The target is the bacterial regulatory protein TenI.

Target sequence: MFKRIAVTNRSLCSAGLEEQVEKICKERLCEALILREKDLSEQDYLGLAMTIKAVCNEYGVDFICNNMPSVAEKLGCKMQLSYQSFLEQNWERDTYVWVSVHTVEEAVNAEKLGANALIAGHIFMTDCKKGLAPRGLDFLKDICRAVSIPVFAIGGIDDSNSEAVKLAGAQGECRMSWYMRY

Starting binder sequence: NREEIKREAKRTAKKIVSLGLNSEGRQVVYNAIYRAVEKAEGEPTAVAFNQELAKATARERRRRAQ

Folding the sequences together gives this model.
Amino acid sequence: MFKRIAVTNRSLCSAGLEEQVEKICKERLCEALILREKDLSEQDYLGLAMTIKAVCNEYGVDFICNNMPSVAEKLGCKMQLSYQSFLEQNWERDTYVWVSVHTVEEAVNAEKLGANALIAGHIFMTDCKKGLAPRGLDFLKDICRAVSIPVFAIGGIDDSNSEAVKLAGAQGECRMSWYMRY
Amino acid sequence: NREEIKREAKRTAKKIVSLGLNSEGRQVVYNAIYRAVEKAEGEPTAVAFNQELAKATARERRRRAQ
């Protein structure tokens, strides 16, 4: 099934993050959530992660830690990593990991090294990545053809272009501001 | 042990919900409890306790809203 993935940014929420996450989970708007809060210390991230994970679990939404392997290990939850961070980790454990990739070569290598899914981005123009050219649907198609694990698209996705993402072969999509402002 | 942690977390959750804090205020309290438990019992116990506390608090808030 096509997976809808919320990516957090608490600075975009008019209410608190916990309330926003509960709202989108209660409305059944996503199947997974990536807790992405880049300015937090590891300790503050851990505390927030326990709160948000509890909300996600209550509604059957997959909870994923962004770029915090130690927190993911402590909580026994899934993680999402940059490609470079993924290469630096020792994968002696049964850790469920999604890896962000920006080239077909990274995608193939991440799959070879045991990634469970890929996040390919950014696909469309977005304010969050000003100054960076979008990689476009051809890049997404190339990634999807090159690997057998799920590929989730990210970057500039909304209702106007989501169908194109699915038709390119992605098995899911990530949105940030769409969920945070819902 | 985990069952004792669950019992204590449930009692603590009721106290926290009674304070009427918003989510930001609850997070401050959770973090303070984490540090206290970590100092007294070590990090594995602090993680286990606060995971159970987050679950119990969410349950208690829903119970009172019904």
């Amino acid at each position: 099934m096509f997976k809808r993935i919320a990516v957090t940014n608490r600075s975009l929420c008019s209410a608190g993050l916990e309330e926003q996450v509960e709202k989108i989970c209660k409305e059944r708007l996503c199947e997974a959530l990536i807790l992405r809060e880049k300015d937090l210390s590891e300790q503050d991230y851990l505390g927030l992660a326990m709160t948000i994970k509890a909300v996600c679990n209550e509604y059957g939404v997959d909870f994923i830690c962004n770029n915090m392997p130690s927190v993911a290990e402590k909580l026994g939850c899934k993680m999402q990593l940059s490609y470079q961070s993924f290469l630096e980790q020792n994968w002696e454990r049964d850790t469920y990991v999604w890896v962000s990739v920006h080239t077909v070569e990274e995608a193939v290598n991440a799959e070879k090294l045991g990634a469970n899914a890929l996040i390919a981005g950014h696909i469309f123009m977005t304010d969050c990545k000003k100054g960076l050219a979008p990689r476009g649907l051809d890049f997404l198609k190339d990634i999807c053809r090159a690997v057998s694990i799920p590929v989730f698209a990210i970057g500039g996705i909304d209702d106007s272009n989501s169908e194109a993402v699915k038709l390119a072969g992605a098995q899911g999509e990530c949105r940030m501001s769409w969920y945070m402002r819902y | 042990n985990r069952e004792e942690i669950k019992r204590e977390a449930k009692r603590t959750a009721k106290k926290i919900v009674s304070l009427g804090l918003n989510s930001e205020g609850r997070q401050v309290v959770y973090n303070a409890i984490y540090r206290a438990v970590e100092k007294a019992e070590g990090e594995p116990t602090a993680v286990a306790f606060n995971q159970e506390l987050a679950k119990a608090t969410a349950r208690e808030r829903r119970r009172r809203a019904q």

Every structure, and every gain, loss or neutral effect described here, is a computational estimate rather than a measurement.

## Design 1: Position 31

Problem: What does Asn31Asp, in helix 2, do to the starting binder?

Solution: Predicted binding is greatly reduced. Asn31 lightly brushes the target's Asp44 and Gly47, whereas the mutant cannot be placed reliably. A new negative charge near Asp44 may be unwelcome in this sequence. The starting binder remains the running best.

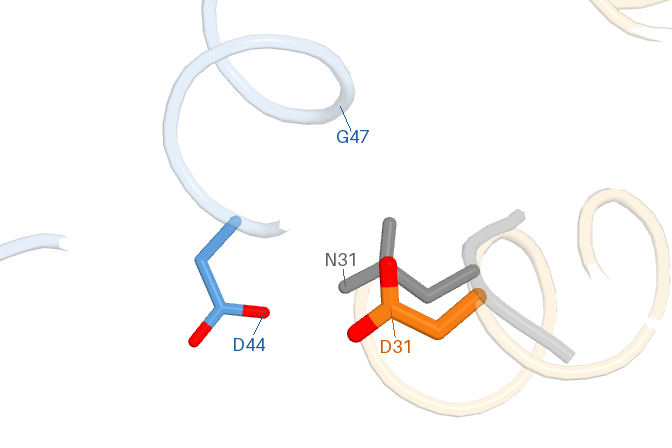
Asn31Asp overlaid on the earlier pose near target Asp44 and Gly47, with the old side chain gray, the new one orange and target residues blue. Each close-up shows one of several predicted models, with close polar atoms joined by dashes; the description keeps to bonds found in a majority of the models.

## Design 2: Position 43

Problem: How does the binder respond to Glu43Lys, in helix 3?

Solution: It scores far below the running best. Glu43 rests against the target's Lys74 and forms a salt bridge with it. Lysine would turn that attraction into repulsion, a likely reason no dependable complex emerges. Glu43 stays.

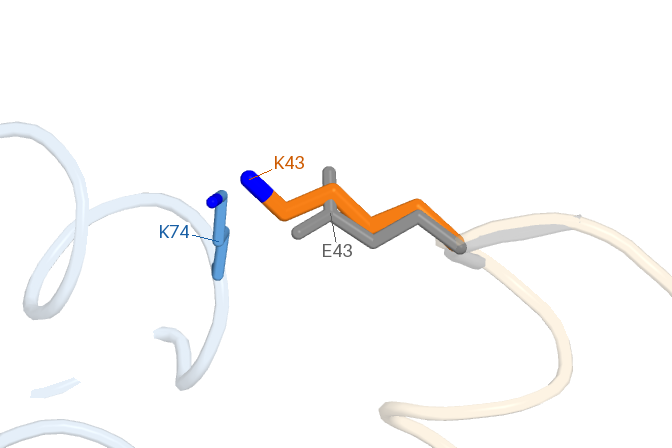
Glu43Lys overlaid on the earlier pose beside target Lys74.

## Design 3: An acid at 62

Problem: Is Arg62Glu, in helix 3, helpful or harmful?

Solution: It is predicted to be very harmful and is discarded. Arg62 lies against the target's Glu58 in a salt bridge. The mutant's binding mode is uncertain, plausibly because two acids would now face each other.

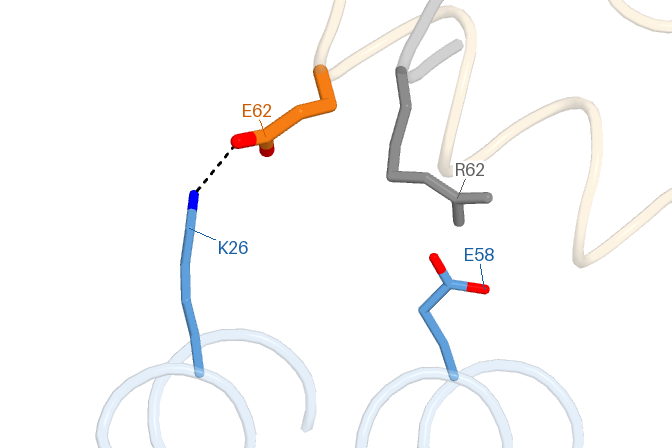
Arg62Glu with target Lys26 and Glu58.

## Design 4: Leucine at 62

Problem: What if the mutation is Arg62Leu instead?

Solution: Predicted binding is greatly improved, and this becomes the running best. Leu62 gives up the salt bridge but lies against both Glu58 and Tyr59 of the target. The binder's Ala58 gains contact with target Ala54, and its Arg59 with target Glu58. Binder Ser23 switches its hydrogen bond from target Glu19 to Glu18.

Position 62 evidently needs no positive charge. Leucine probably suits the aromatic ring and the nonpolar stem of the glutamate, without the repulsion an acid would bring.

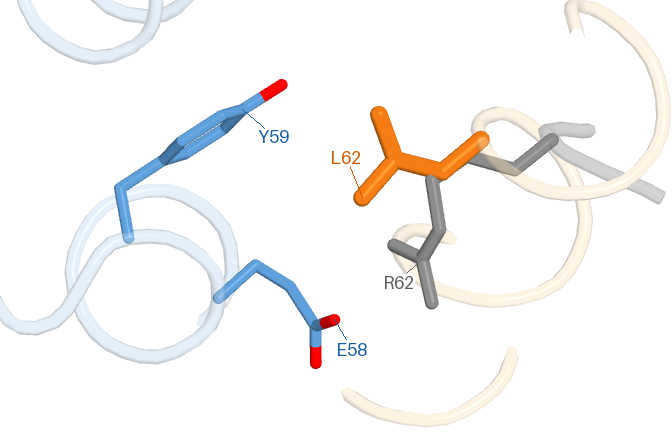
Arg62Leu with target Glu58 and Tyr59.

## Design 5: Position 31 again

Problem: With Leu62 in place, how does Asn31Asp fare?

Solution: The design is far inferior by the score. Asn31 here only grazes target Gly47, yet replacing it again leaves no trustworthy pose. So faint a contact does not explain the loss, though the added charge may matter. The running best stands.

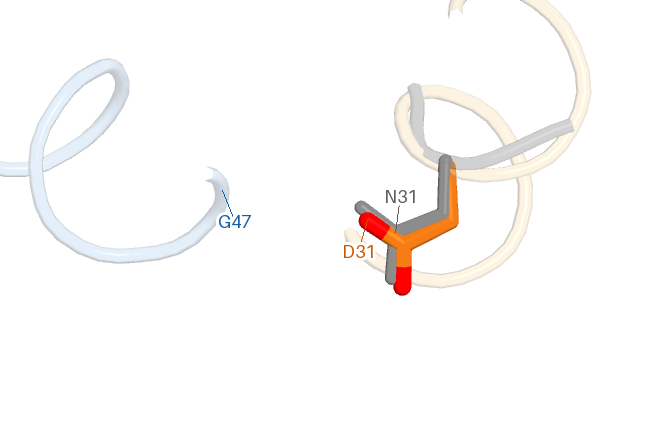
Asn31Asp overlaid on the earlier pose near target Gly47.

## Design 6: Positions 2 and 48

Problem: What follows from Arg2Leu in helix 1 together with Ala48Gln in helix 3?

Solution: Predicted binding is improved, and both mutations enter the running best. Neither position touches the target consistently, before or after. The binder's Gln51 does gain a hydrogen bond to target Lys53, so the effect may be indirect, but it cannot be assigned to either mutation.

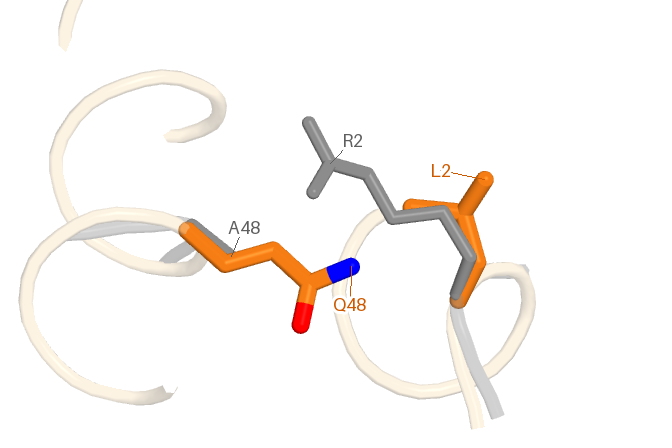
Arg2Leu and Ala48Gln, with no target residue close enough to be drawn.

## Design 7: Positions 30, 31, 38 and 58

Problem: How do Tyr30Leu, Asn31Asp and Glu38Lys in helix 2 work alongside Ala58Leu in helix 3?

Solution: The combination scores above the running best and replaces it. Binder Ala58 touched target Ala54, while the larger Leu58 reaches target Val55 and Glu58. Leu30 skims target Thr51 as tyrosine did, and position 38 still has no lasting contact. Binder Ser23 returns its hydrogen bond to target Glu19, and binder Ala54 loosens its contact with target Met50.

Asp31 is carried along despite sitting near the like-charged target Asp44, so its earlier penalty seems to depend on context. Nonpolar packing by Leu58 could explain the gain, but no mutation is isolated.

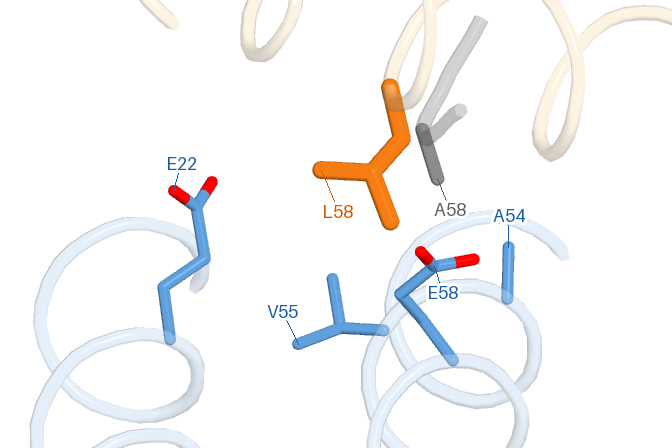
Ala58Leu with target Glu22, Ala54, Val55 and Glu58.

## Design 8: Valine at 58

Problem: Does shortening the binder's side chain with Leu58Val matter?

Solution: Predicted binding is essentially unchanged. Valine keeps the contact with target Val55 and exchanges target Glu58 for Ala54. Meanwhile binder Ala54 settles against target Met50, and binder Leu62 picks up target Tyr59, which it had ceased to contact. Either branched nonpolar residue seems to fit. The running best keeps Leu58.

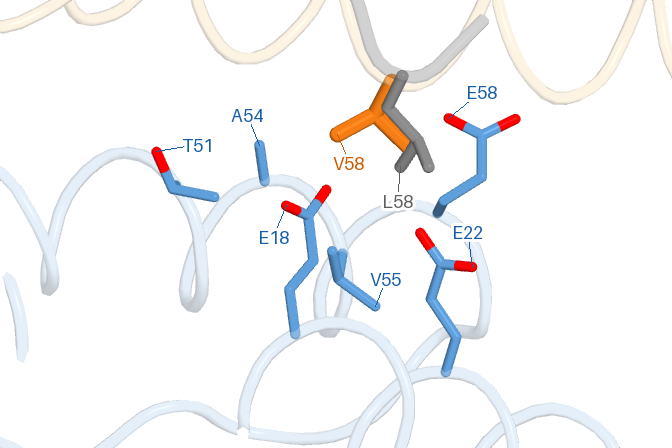
Leu58Val with nearby target residues, including Ala54, Val55 and Glu58.

## Design 9: Positions 31, 34, 51 and 54

Problem: What is the effect of Asp31Glu, Tyr34His, Gln51Tyr and Ala54Ser together?

Solution: Predicted binding is sharply reduced, and none is kept. In the running best, Tyr34 covers target Leu46 and Met50, while Gln51 meets target Met50 and Leu75 and hydrogen-bonds to Lys53. Binder Ala54 lightly touches target Met50, Thr51 and Ala54.

Histidine and serine may be too polar for this largely nonpolar patch, and Glu31 retains a negative charge near target Asp44. Without a reliable pose, these causes cannot be separated.

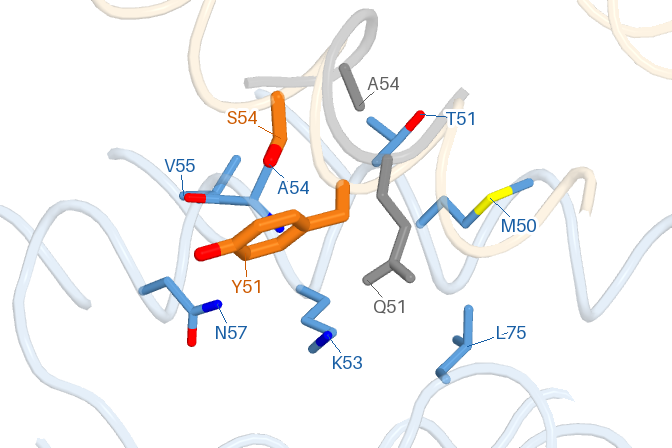
Gln51Tyr and Ala54Ser overlaid on the earlier pose near target Met50, Thr51, Lys53, Ala54 and Leu75.

## Design 10: Positions 23, 27, 47 and 61

Problem: How do Ser23Gly and Gln27Asn in helix 2, with Val47Ala and Arg61Glu in helix 3, compare with the running best?

Solution: They score far below it and are dropped. Ser23 touches target Glu18 and hydrogen-bonds to Glu19. Gln27 hydrogen-bonds to target Thr51 and the backbone of Gly47. Arg61 bridges to target Glu18 and Glu22, and Val47 grazes target Met50, Lys74 and Leu75.

The set removes a hydroxyl, shortens two side chains and puts an acid opposite two acids. Any of these could explain why no clear complex is predicted.

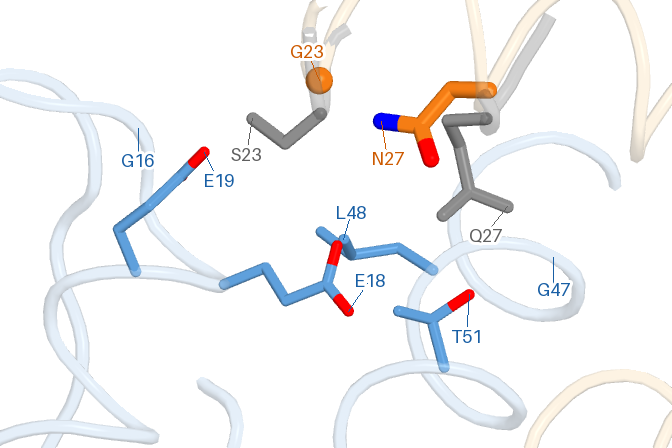
Gln27Asn and Ser23Gly overlaid on the earlier pose near target Glu18, Glu19, Gly47 and Thr51.

## Design 11: Positions 26, 34, 38 and 51

Problem: What happens with Arg26Lys, Tyr34Thr, Lys38Ser and Gln51Tyr?

Solution: The set is predicted to be very harmful and is not retained. The mutant's placement is unresolved. Lysine keeps the charge of Arg26 but may not reproduce its salt bridge to target Glu18, and threonine is probably too small to cover target Leu46 and Met50 like Tyr34. Lys38 has no steady contact to lose. This design shares both Gln51Tyr and the loss of Tyr34 with design 9, so either is suspect.

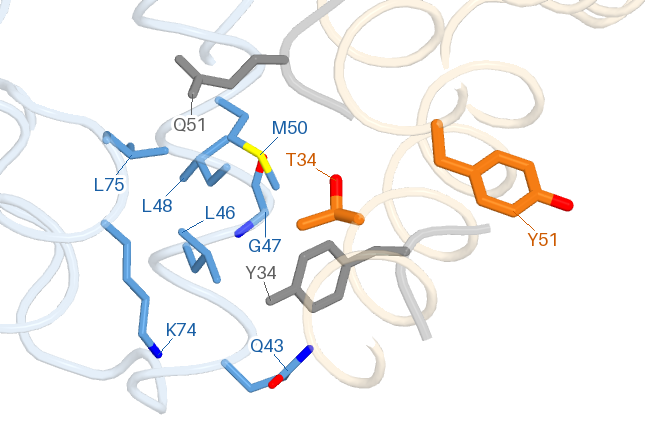
Gln51Tyr and Tyr34Thr overlaid on the earlier pose near target Leu46, Met50 and Leu75.

## Design 12: Methionine at 43

Problem: What does the uncharged substitution Glu43Met do?

Solution: Predicted binding is greatly reduced, with no convincing pose. Methionine could lie along target Lys74 but cannot form a salt bridge. Since lysine also scores poorly here, the negative charge itself probably matters. Glu43 is retained.

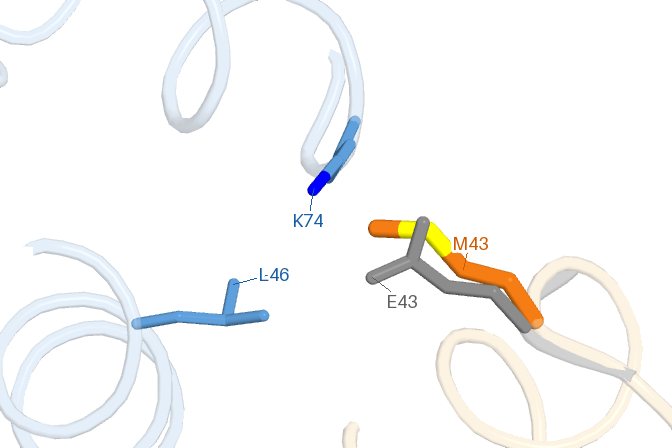
Glu43Met overlaid on the earlier pose near target Leu46 and Lys74.

## Design 13: Aspartate at 58

Problem: How does the binder fare with Leu58Asp?

Solution: It is far inferior by the score, so Leu58 stays. Leucine sits against target Val55 and Glu58, whereas the aspartate variant finds no stable placement. Alanine, valine and leucine are all accommodated here, suggesting that the trouble is a negative charge on a nonpolar patch bordered by acids.

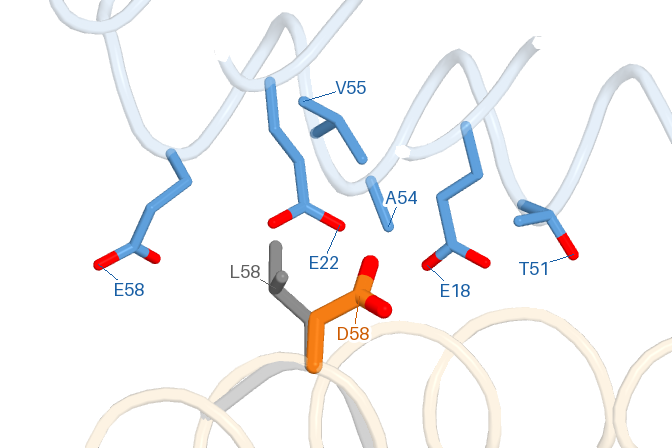
Leu58Asp overlaid on the earlier pose near target Glu18, Glu22, Val55 and Glu58.

## Design 14: Positions 31 and 54

Problem: What comes of pairing Asp31Ala with Ala54Glu?

Solution: The pair scores far below the running best and is set aside. Ala31 would remove the like-charge pairing with target Asp44. Glu54, however, would push a larger, charged group toward target Met50, Thr51 and Ala54, which alanine only brushes. Crowding there is the likelier cause, though the pose is uncertain and neither mutation is tested alone.

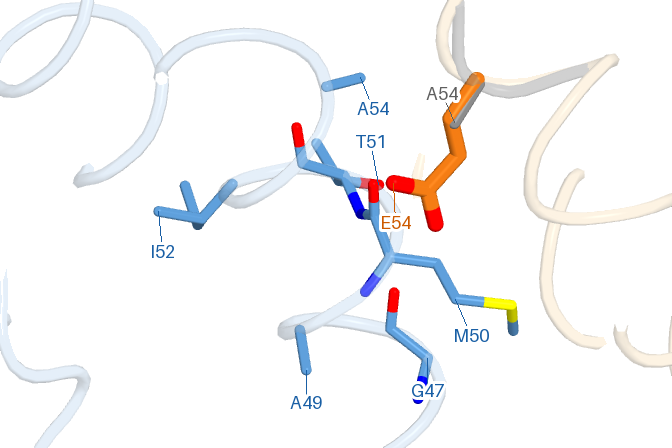
Ala54Glu overlaid on the earlier pose near target Met50, Thr51 and Ala54.

## Design 15: Positions 27, 38, 43 and 58

Problem: Are Gln27Leu, Lys38Ala, Glu43Phe and Leu58Glu jointly helpful or harmful?

Solution: They are predicted to be strongly harmful, and none carries forward. Leucine cannot make the hydrogen bonds of Gln27 to target Gly47 and Thr51, phenylalanine cannot form a salt bridge with target Lys74, and position 58 again receives an acid. The latter two echo designs 12 and 13, but with no credible complex the blame cannot be divided.

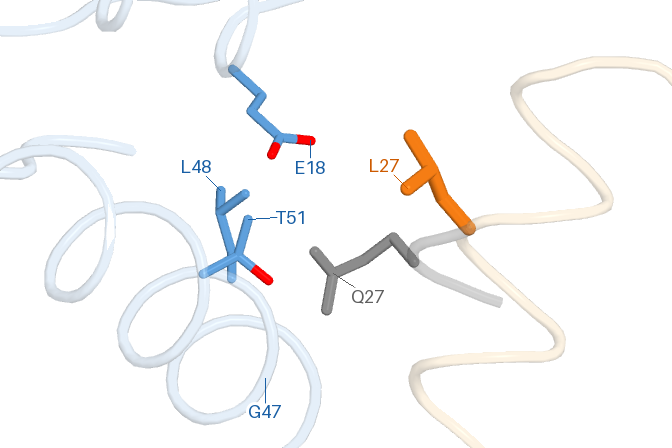
Gln27Leu overlaid on the earlier pose near target Glu18, Gly47, Leu48 and Thr51.

## Design 16: Position 38

Problem: What does Lys38Asn, in helix 2, do by itself?

Solution: It is predicted to be harmless, scoring about level with the running best. Neither side chain holds a contact with the target, which suggests that this position is permissive. Lys38 stays.

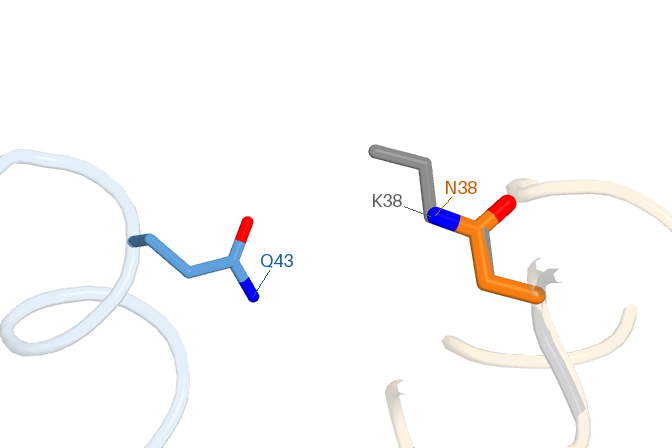
Lys38Asn with target Gln43.

## Design 17: Positions 31, 35, 51 and 59

Problem: What results from Asp31His and Arg35Phe in helix 2, plus Gln51Tyr and Arg59Lys in helix 3?

Solution: Predicted binding is about unchanged, and the running best stands. His31 removes the like-charge pairing and lightly touches target Gln43 and Asp44. Phe35 rests on target Gln43, which arginine only grazed. Tyr51 keeps target Met50 and the hydrogen bond to Lys53, trading Leu75 for packing against Lys53 and Ala54. Lys59 preserves arginine's salt bridge to target Glu58, and binder Ser23 shifts its hydrogen bond to target Glu18.

Tyr51 can therefore be accommodated, which turns suspicion in designs 9 and 11 toward the loss of Tyr34, without proving it.

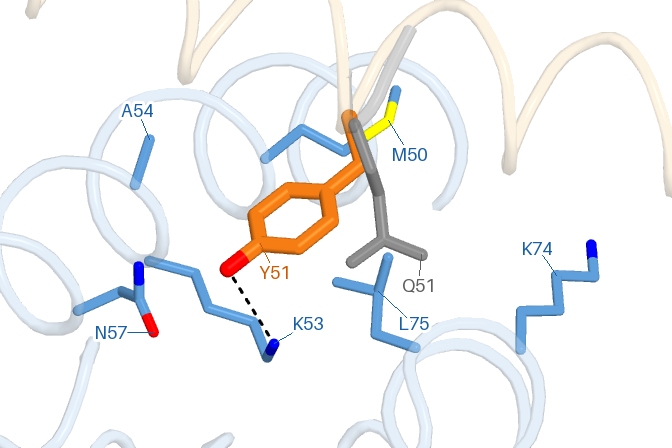
Gln51Tyr with nearby target residues, including Met50, Lys53, Ala54 and Leu75.

## Design 18: Positions 43 and 61

Problem: How does Glu43Asp combined with Arg61Glu fare?

Solution: Predicted binding is greatly reduced, no pose is dependable, and both are dropped. Aspartate keeps the charge but may fall short of target Lys74. Glu61 would replace salt bridges to target Glu18 and Glu22 with repulsion. Either or both could be responsible.

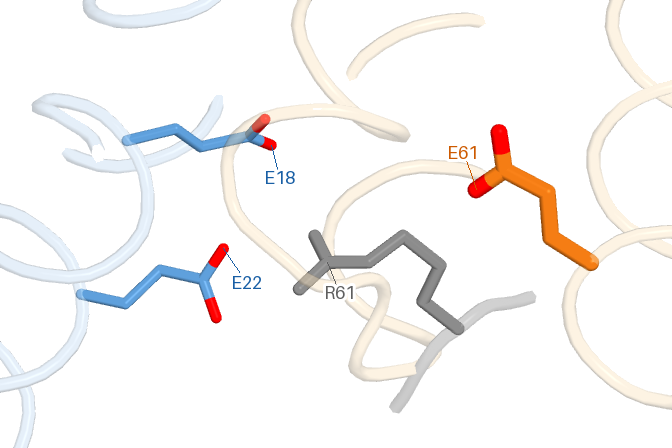
Arg61Glu overlaid on the earlier pose near target Glu18 and Glu22.

## What the predictions favor

Design 7 is the overall best and scores far above the start, with a confidently modelled interface. It carries Arg2Leu, Tyr30Leu, Asn31Asp, Glu38Lys, Ala48Gln, Ala58Leu and Arg62Leu.

Final binder sequence: NLEEIKREAKRTAKKIVSLGLNSEGRQVVLDAIYRAVKKAEGEPTAVQFNQELAKATLRERLRRAQ

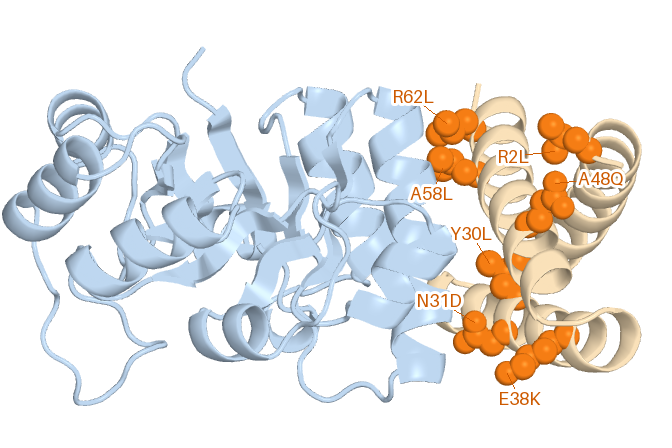
The final complex, with the target pale blue, the binder pale orange and side chains that differ from the start as orange spheres.

The predictions favor a nonpolar core with complementary charges around it. Single mutations give the firmest guidance: glutamate at binder position 43 for target Lys74, leucine or valine at 58 against target Val55, and leucine at 62 beside target Glu58.

Other preferences rest on contacts and combined mutations. Binder Tyr34, Asn50 and Gln51 surround target Met50, with a large ring apparently preferred at 34 and a small side chain at 54. Ser23 and Gln27 supply hydrogen bonds. Arg26 and Arg61 meet the target's acidic Glu18, with Arg61 also reaching Glu22, and arginine or lysine at 59 pairs with target Glu58. Position 38 appears permissive.

The predictions argue against acids at 58 and 62, probably also at 54 and 61, and against removing the negative charge at 43. Aspartate at 31 calls for caution, since it is predicted to be harmful alone and is tolerated only alongside other mutations.